The target was small ribosomal subunit protein uS17 from the Patescibacteria group.

Target sequence: MTTTNSSKRTDVRRSLIGTVTSNAMAKTIVVRVERMVQHPKYGKTYMVSKKYKAHDAEGKARLGDVVEIQETRPLSADKRWRYIKTITENK

Starting nanobody, numbered sequentially along its chain: QVQLVESGGGLVQAGASLRLSCAASGSISDSSGYLMGWYRQAPGKQRELVAAILIAPGITNYADSVKGRFTISRDRAKNMVYLQMNSLKPEDTAVYYCNFLAVRDGRREESWGQGTQVTVSS

Backbone model:
Amino acid sequence: MTTTNSSKRTDVRRSLIGTVTSNAMAKTIVVRVERMVQHPKYGKTYMVSKKYKAHDAEGKARLGDVVEIQETRPLSADKRWRYIKTITENK
Amino acid sequence: QVQLVESGGGLVQAGASLRLSCAASGSISDSSGYLMGWYRQAPGKQRELVAAILIAPGITNYADSVKGRFTISRDRAKNMVYLQMNSLKPEDTAVYYCNFLAVRDGRREESWGQGTQVTVSS
Repeated sequence: MTTTNSSKRTDVRRSLIGTVTSNAMAKTIVVRVERMVQHPKYGKTYMVSKKYKAHDAEGKARLGDVVEIQETRPLSADKRWRYIKTITENK
Repeated sequence: QVQLVESGGGLVQAGASLRLSCAASGSISDSSGYLMGWYRQAPGKQRELVAAILIAPGITNYADSVKGRFTISRDRAKNMVYLQMNSLKPEDTAVYYCNFLAVRDGRREESWGQGTQVTVSS
């Protein structure tokens, strides 16, 4: 329980993959992320969806793109993610 | 680890159709993305995206060169992804690779199949 405690996974920045649903704001995209989760009580698999604001400093992401975003320190009150790269382009 | 097995390649004449299948096996619960798709590589060329699908919502993306001719689909219950290739052209000749990409526990997981040859003769 001293300083020899093993490192916690909370130090690893989390990534998400989702679809850009808005890029209307300067240097900011909204990414919809869907996950398949198993209900803890009933075992049934279902989808959950959540939107994330992400910083896109260079304006590379376009509406409909599938992108990777990564956890970062807060850049604003509700912007805690940053654009990493586009995986597939919406053309 | 997710493993991918492609099937459905072959030799066909221009204008014909083929359907590629990709079976995924392994555990992927509680992951984001869950993107599957097809890339292709012709001799002497770089591997390029053909089509991709986000498995959970069913959202698809296509390369411009295949739009209107190719259709990607999935069967979530069977962990299968399909590529229906219609109106094939000699330019579609390549090795086609199935790809899987997801994030689980904050880590990116990517897998590739061994590839299936598609040859379109004029």

All structures and effects described here were computed, and none was confirmed by experiment.

The first round tested S32E in the binder's CDR1, where the serine hydrogen-bonded to the backbone of target I17 and lay against target R35. The variant was predicted to associate less readily than the starting design, which remained the incumbent. Glutamate kept the R35 contact but lost the hydrogen bond, and binder D30 lost its salt bridge to R35. These losses probably outweighed new packing by binder A56 and R76.

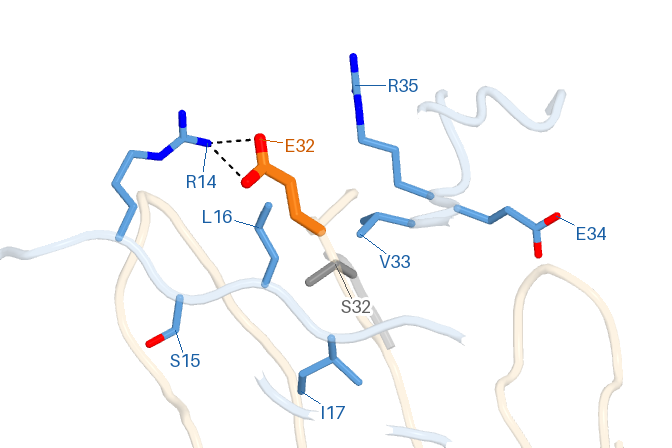
S32E near target I17 and R35, with the old side chain gray, the new one orange and target residues blue. Each close-up shows one of several predicted models, with close polar atoms joined by dashes; only those that persist from model to model count as bonds in the text.

Round 2 introduced P57Y in CDR2, replacing a proline that rested on target E34. The variant was modelled as a far worse binder and was discarded. No reliable complex emerged, so contacts could not explain the result, although the large ring may have been difficult to accommodate.

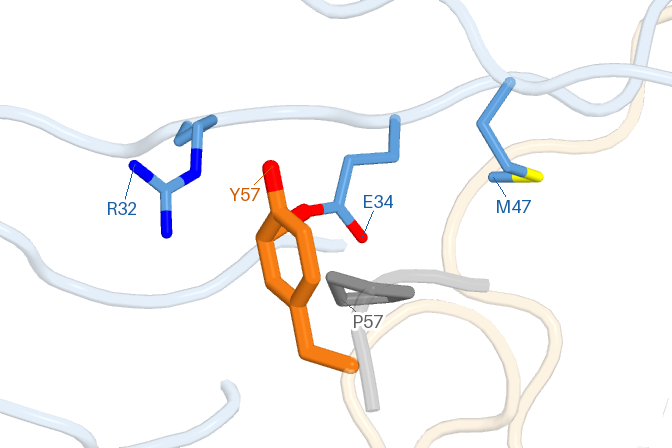
P57Y near target R32, E34 and M47.

Round 3 combined A56L and P57S in CDR2 with V103T in CDR3. The alanine had touched target M36 and M47, the proline E34, and the valine S15 and I17. This variant was expected to bind more tightly and became the incumbent. L56 extended its reach to target E34 and R35, S57 hydrogen-bonded to E34, and T103 added target L16. Binder G33 also formed a backbone hydrogen bond with E34. Fuller packing and new polar bonds plausibly helped, but no single replacement could be credited.

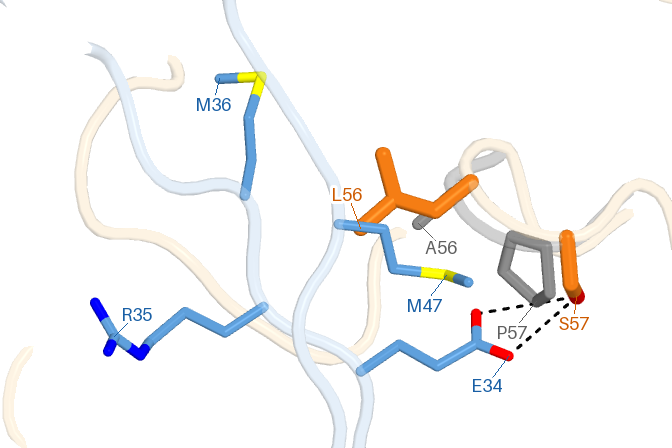
A56L and P57S beside target E34, R35, M36 and M47.

Round 4 tested D30G in CDR1, where the aspartate now only grazed target M36. Predicted binding was essentially flat, and the incumbent stayed. Glycine grazed M36 too, while binder N61 lost its packing against target E89. The acidic side chain apparently contributed little in this setting.

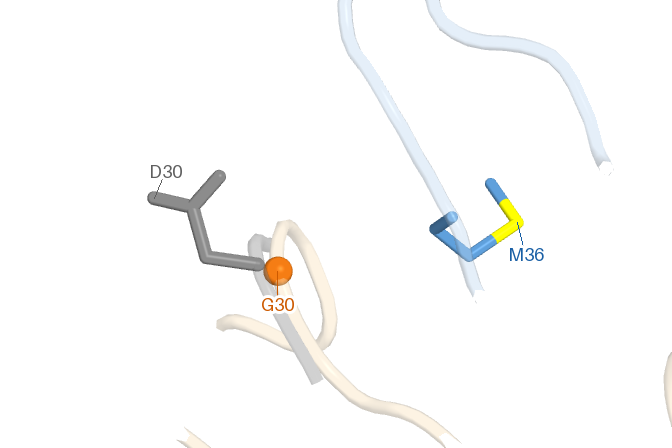
D30G near target M36.

Round 5 brought together S29M, N61D and L101Y. Binder S29 had brushed target M36 and Q38, N61 in CDR2 had packed and hydrogen-bonded with T88 and E89, and L101 in CDR3 had rested on I17 and I87. The set was a predicted loss for binding and was dropped. M29 gained packing and Y101 hydrogen-bonded to target E68, but D61 lost E89, perhaps through repulsion between the acids. Binder I28, S31 and L56 also lost contacts with target M36, which may have offset the gains.

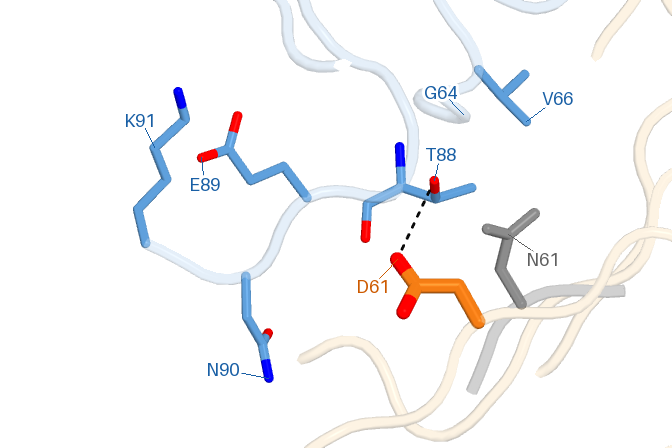
N61D near target T88, E89 and N90.

Round 6 tested G33A, S57D and L101D. Binder G33 and S57 had hydrogen-bonded to target E34, and L101 had covered target I17 and I87. The variant was predicted to associate far less readily than the incumbent and was rejected. It yielded no dependable structure. One aspartate facing a glutamate and another facing hydrophobic isoleucines were plausible liabilities, though neither was tested alone.

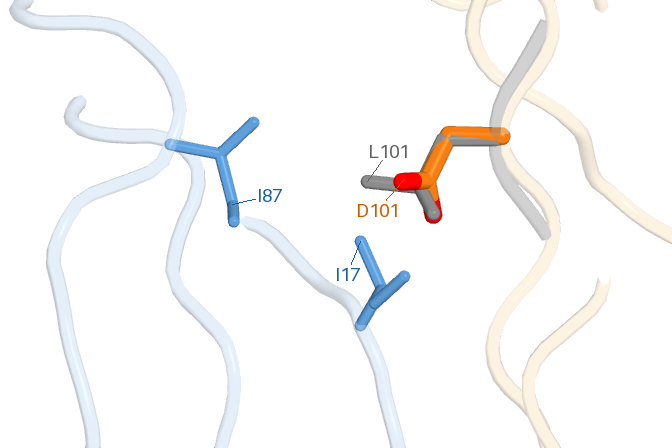
L101D, overlaid on the earlier design's pose, with target I17 and I87.

Round 7 made the single replacement L35F in CDR1, where leucine lightly touched target V66, I87 and T88. The variant was modelled as a much poorer binder and was set aside. Phenylalanine packed against I87 and T88, but binder N61 and K67 lost packing with target E89 and K91, respectively. The rigid ring may have displaced the target's tail, although these small changes hardly explained so large a decline.

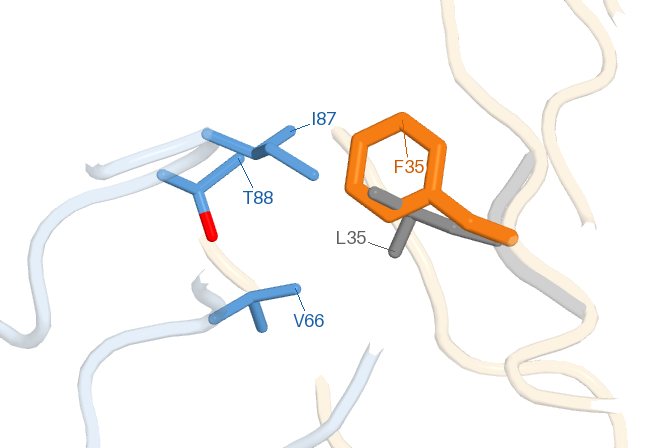
L35F among target V66, I87 and T88.

Round 8 tested S31G in CDR1, at a residue whose backbone hydrogen-bonded to that of target M36. The variant was expected to bind more tightly and became the incumbent. Glycine preserved the bond, while binder I28 and K67 lost packing with target M36 and K91, respectively. The contacts did not explain the improvement, but glycine may have let the loop adopt its bound shape with less strain.

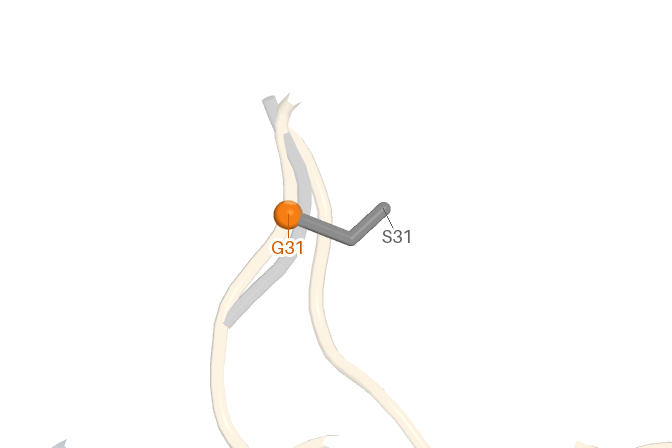
S31G, with no target residue close enough to be drawn.

Round 9 returned to S32E, with the binder's serine now only resting against target R35. Predicted binding rose, and the replacement was carried forward. Glutamate packed against target L16, V33 and R35, binder D30 gained a backbone hydrogen bond to M36, and K67 regained its packing on K91. Context probably explained the reversal from round 1: the I17 hydrogen bond and the D30 salt bridge were already absent, so the longer side chain could add contacts without sacrificing them.

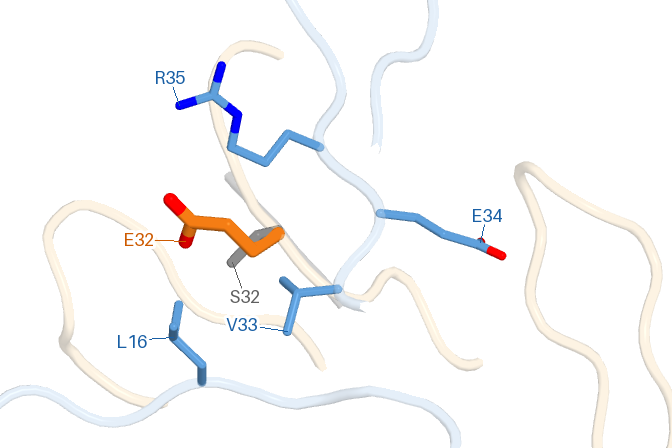
S32E beside target L16, V33 and R35.

Round 10 examined A102V in CDR3, where alanine skimmed target I17. The replacement was computed to be about neutral for binding and was not retained. Valine made equally slight contact, and binder D30 lost its backbone bond to target M36. The added bulk apparently found nothing to fill.

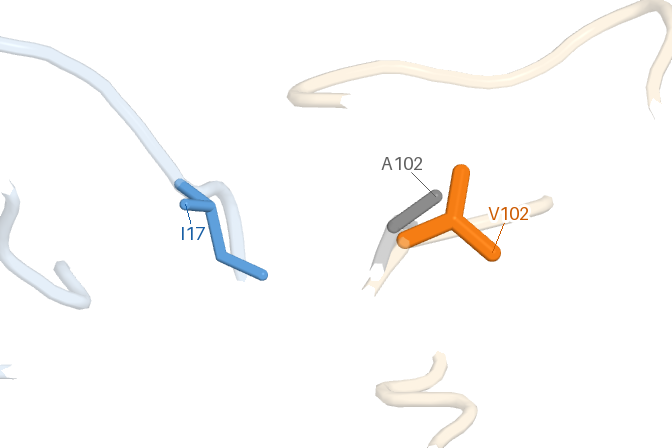
A102V near target I17.

Round 11 combined G31L, E32R and L101D. Binder G31 had bonded to the backbone of target M36, E32 had touched L16, V33 and R35, and L101 had covered I17 and I87. The variant was predicted to associate far less readily, and the incumbent stood. The binder shifted on the target, L31 lost the backbone bond, R32 placed a positive charge beside target R35, and D101 lost I87. Repulsion and poorer hydrophobic coverage probably acted together.

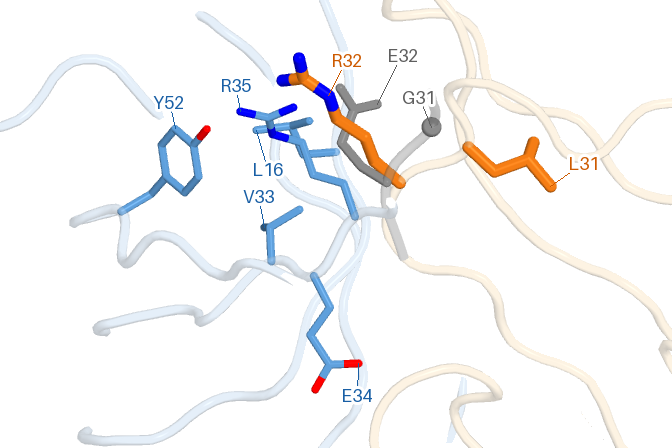
E32R and G31L near target L16, V33, E34 and R35.

Round 12 tested G31S, L35M and T103V. Binder G31 had bonded to target M36, L35 now packed on V66 and I87, and T103 lay along S15, L16 and I17. The variant was modelled as a far worse binder and was discarded. No trustworthy complex was available to interpret. Two replacements undid parts of earlier gains, but their effects could not be separated from that of the methionine.

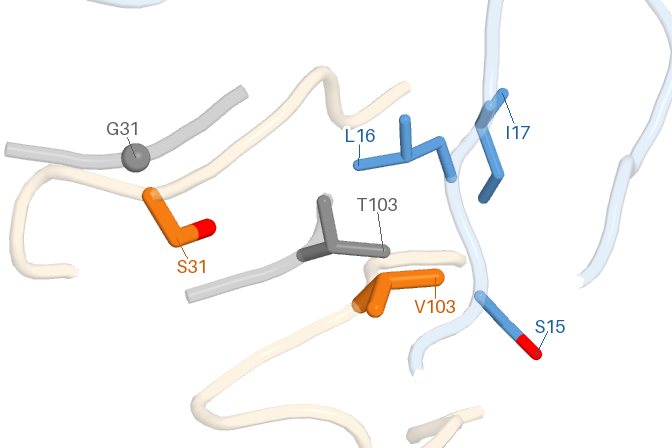
T103V and G31S, with target S15, L16 and I17.

Round 13 altered CDR2 with L56Y, S57K and N61Q. The leucine had spanned target E34 through M36 and M47, the serine had hydrogen-bonded to E34, and the asparagine had held T88 and E89. The variant was expected to bind less tightly and was dropped. Q61 reached target G64 and N90 but lost the bond to E89, while Y56 kept only M36 and M47. K57 lost the hydrogen bonds to E34 and approached target R32, so a lysine that might have paired with the acid probably met repulsion instead.

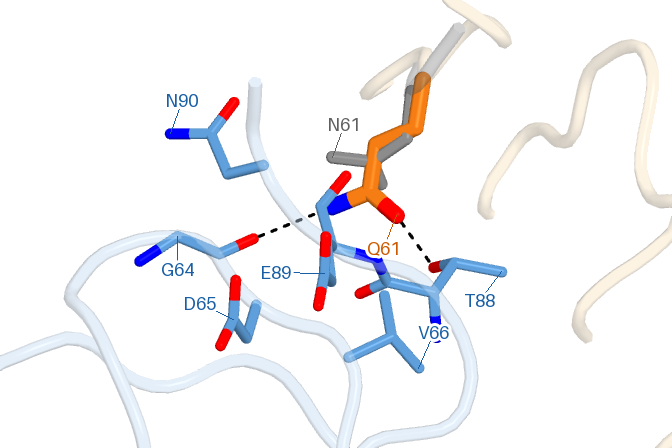
N61Q near target G64, T88, E89 and N90.

Round 14 combined L54M in CDR2 with G106L and R108Y in CDR3. The leucine had packed on target V66, the glycine had bonded to the S15 backbone, and the arginine had formed a salt bridge with E68 despite nearby K85. Predicted binding fell sharply, leaving the incumbent in place. M54 kept V66, L106 kept the backbone bond and added target R14 and L16, and Y108 packed on I17 and E68. The missing salt bridge was a plausible cause, as was strain from replacing a loop glycine.

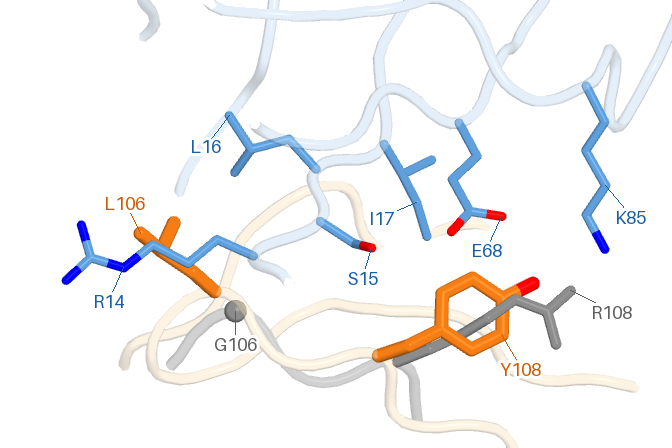
R108Y and G106L near target R14, S15, L16, I17 and E68.

Round 15 tested L54Y, L56R and N61Q, at binder positions that had contacted target V66, the patch around M36 and M47, and T88 and E89, respectively. The combination was a large predicted loss and was rejected. Its placement on the target was too uncertain to interpret. Tyrosine may have crowded V66, and arginine seemed ill suited to methionines flanked by target R35.

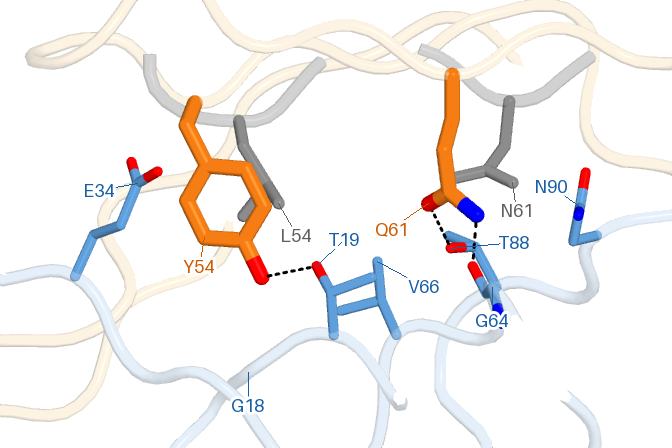
N61Q and L54Y near target T19, G64, V66 and T88.

Round 16 introduced G31Y, L54A and D105A. Binder G31 and D105 had used their backbones to bond with target M36 and R14, respectively, while L54 had covered V66. The variant was predicted to associate far less readily and was not kept. A105 preserved its bond, but Y31 did not, A54 scarcely reached V66, and binder S57 lost a hydrogen bond to target E34. Bulk at position 31 and weakened packing at 54 were both plausible contributors.

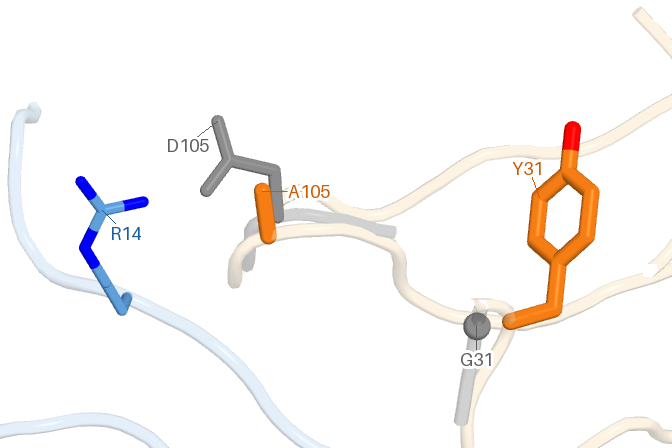
G31Y and D105A, with target R14.

Round 17 tested S29L, Y34R and L56M. Binder S29 had brushed target M36 and Q38, while Y34 and L56 had both packed on M36, the leucine also reaching E34, R35 and M47. The variant was modelled as a worse binder, and the incumbent stayed. L29 gained packing on M36, but binder R34 made only glancing contact and M56 kept just the two methionines. Binder D30 and G31 both lost their backbone bonds to M36, suggesting a loosened CDR1.

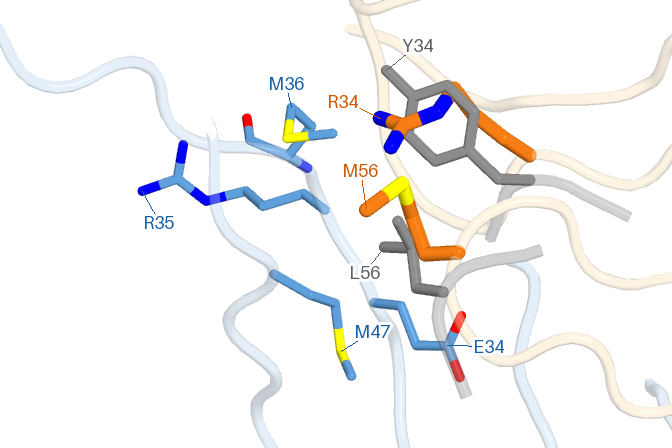
L56M and Y34R near target E34, R35, M36 and M47.

Round 18 combined S57H, L101M and R107H. Binder S57 had hydrogen-bonded to target E34, L101 had covered I17 and I87, and R107 in CDR3 had lacked a consistent partner. The variant was expected to bind less tightly and was discarded. M101 kept both isoleucines, and H107 merely grazed target V12. H57 traded its hydrogen bonds for packing on target R32 and E34, which may have contributed, along with loss of the backbone bond from binder D30 to M36.

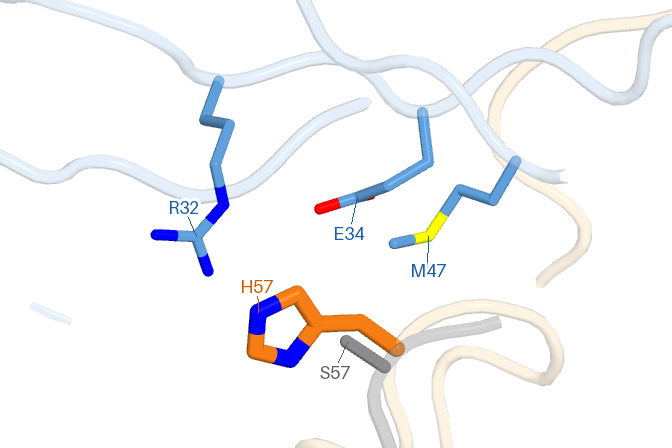
S57H beside target R32, E34 and M47.

The best design overall was the incumbent from round 9, carrying S31G, S32E, A56L, P57S and V103T. Its interface was modelled with confidence, and it was predicted to bind far better than the starting nanobody.

Final sequence: QVQLVESGGGLVQAGASLRLSCAASGSISDGEGYLMGWYRQAPGKQRELVAAILILSGITNYADSVKGRFTISRDRAKNMVYLQMNSLKPEDTAVYYCNFLATRDGRREESWGQGTQVTVSS

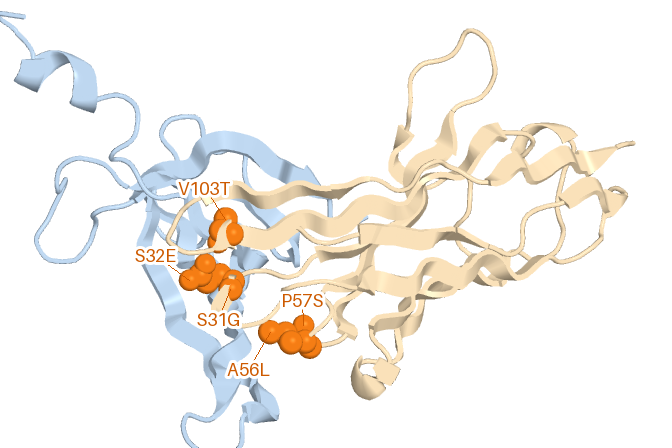
The final complex, with the target pale blue, the binder pale orange and side chains that differ from the start shown as orange spheres.

The predictions favored a binder that followed the target's strand at E34 through M36 with backbone hydrogen bonds from binder positions 30, 31 and 33. Glycine suited position 31, and glutamate suited 32 once the surrounding contacts had changed. The favored design also placed Y34 and L56 against target M36 and offered a small hydroxyl side chain at 57 to target E34.

Elsewhere, it covered target V66, I87 and I17 with leucines at binder positions 35, 54 and 101, and laid T103 along target S15 through I17. Binder N61 hydrogen-bonded to target T88 and E89, R108 paired with E68, and the backbones of D105 and G106 held R14 and S15.

Aromatic replacements at binder positions 35 and 57 were disfavored on their own. Evidence from combined replacements, which was less certain, argued against bulk at 31, an acid at 101, positive charges near target R32 or R35, and giving up the salt bridge to E68. Added packing was seldom favored when it came at the expense of established polar bonds.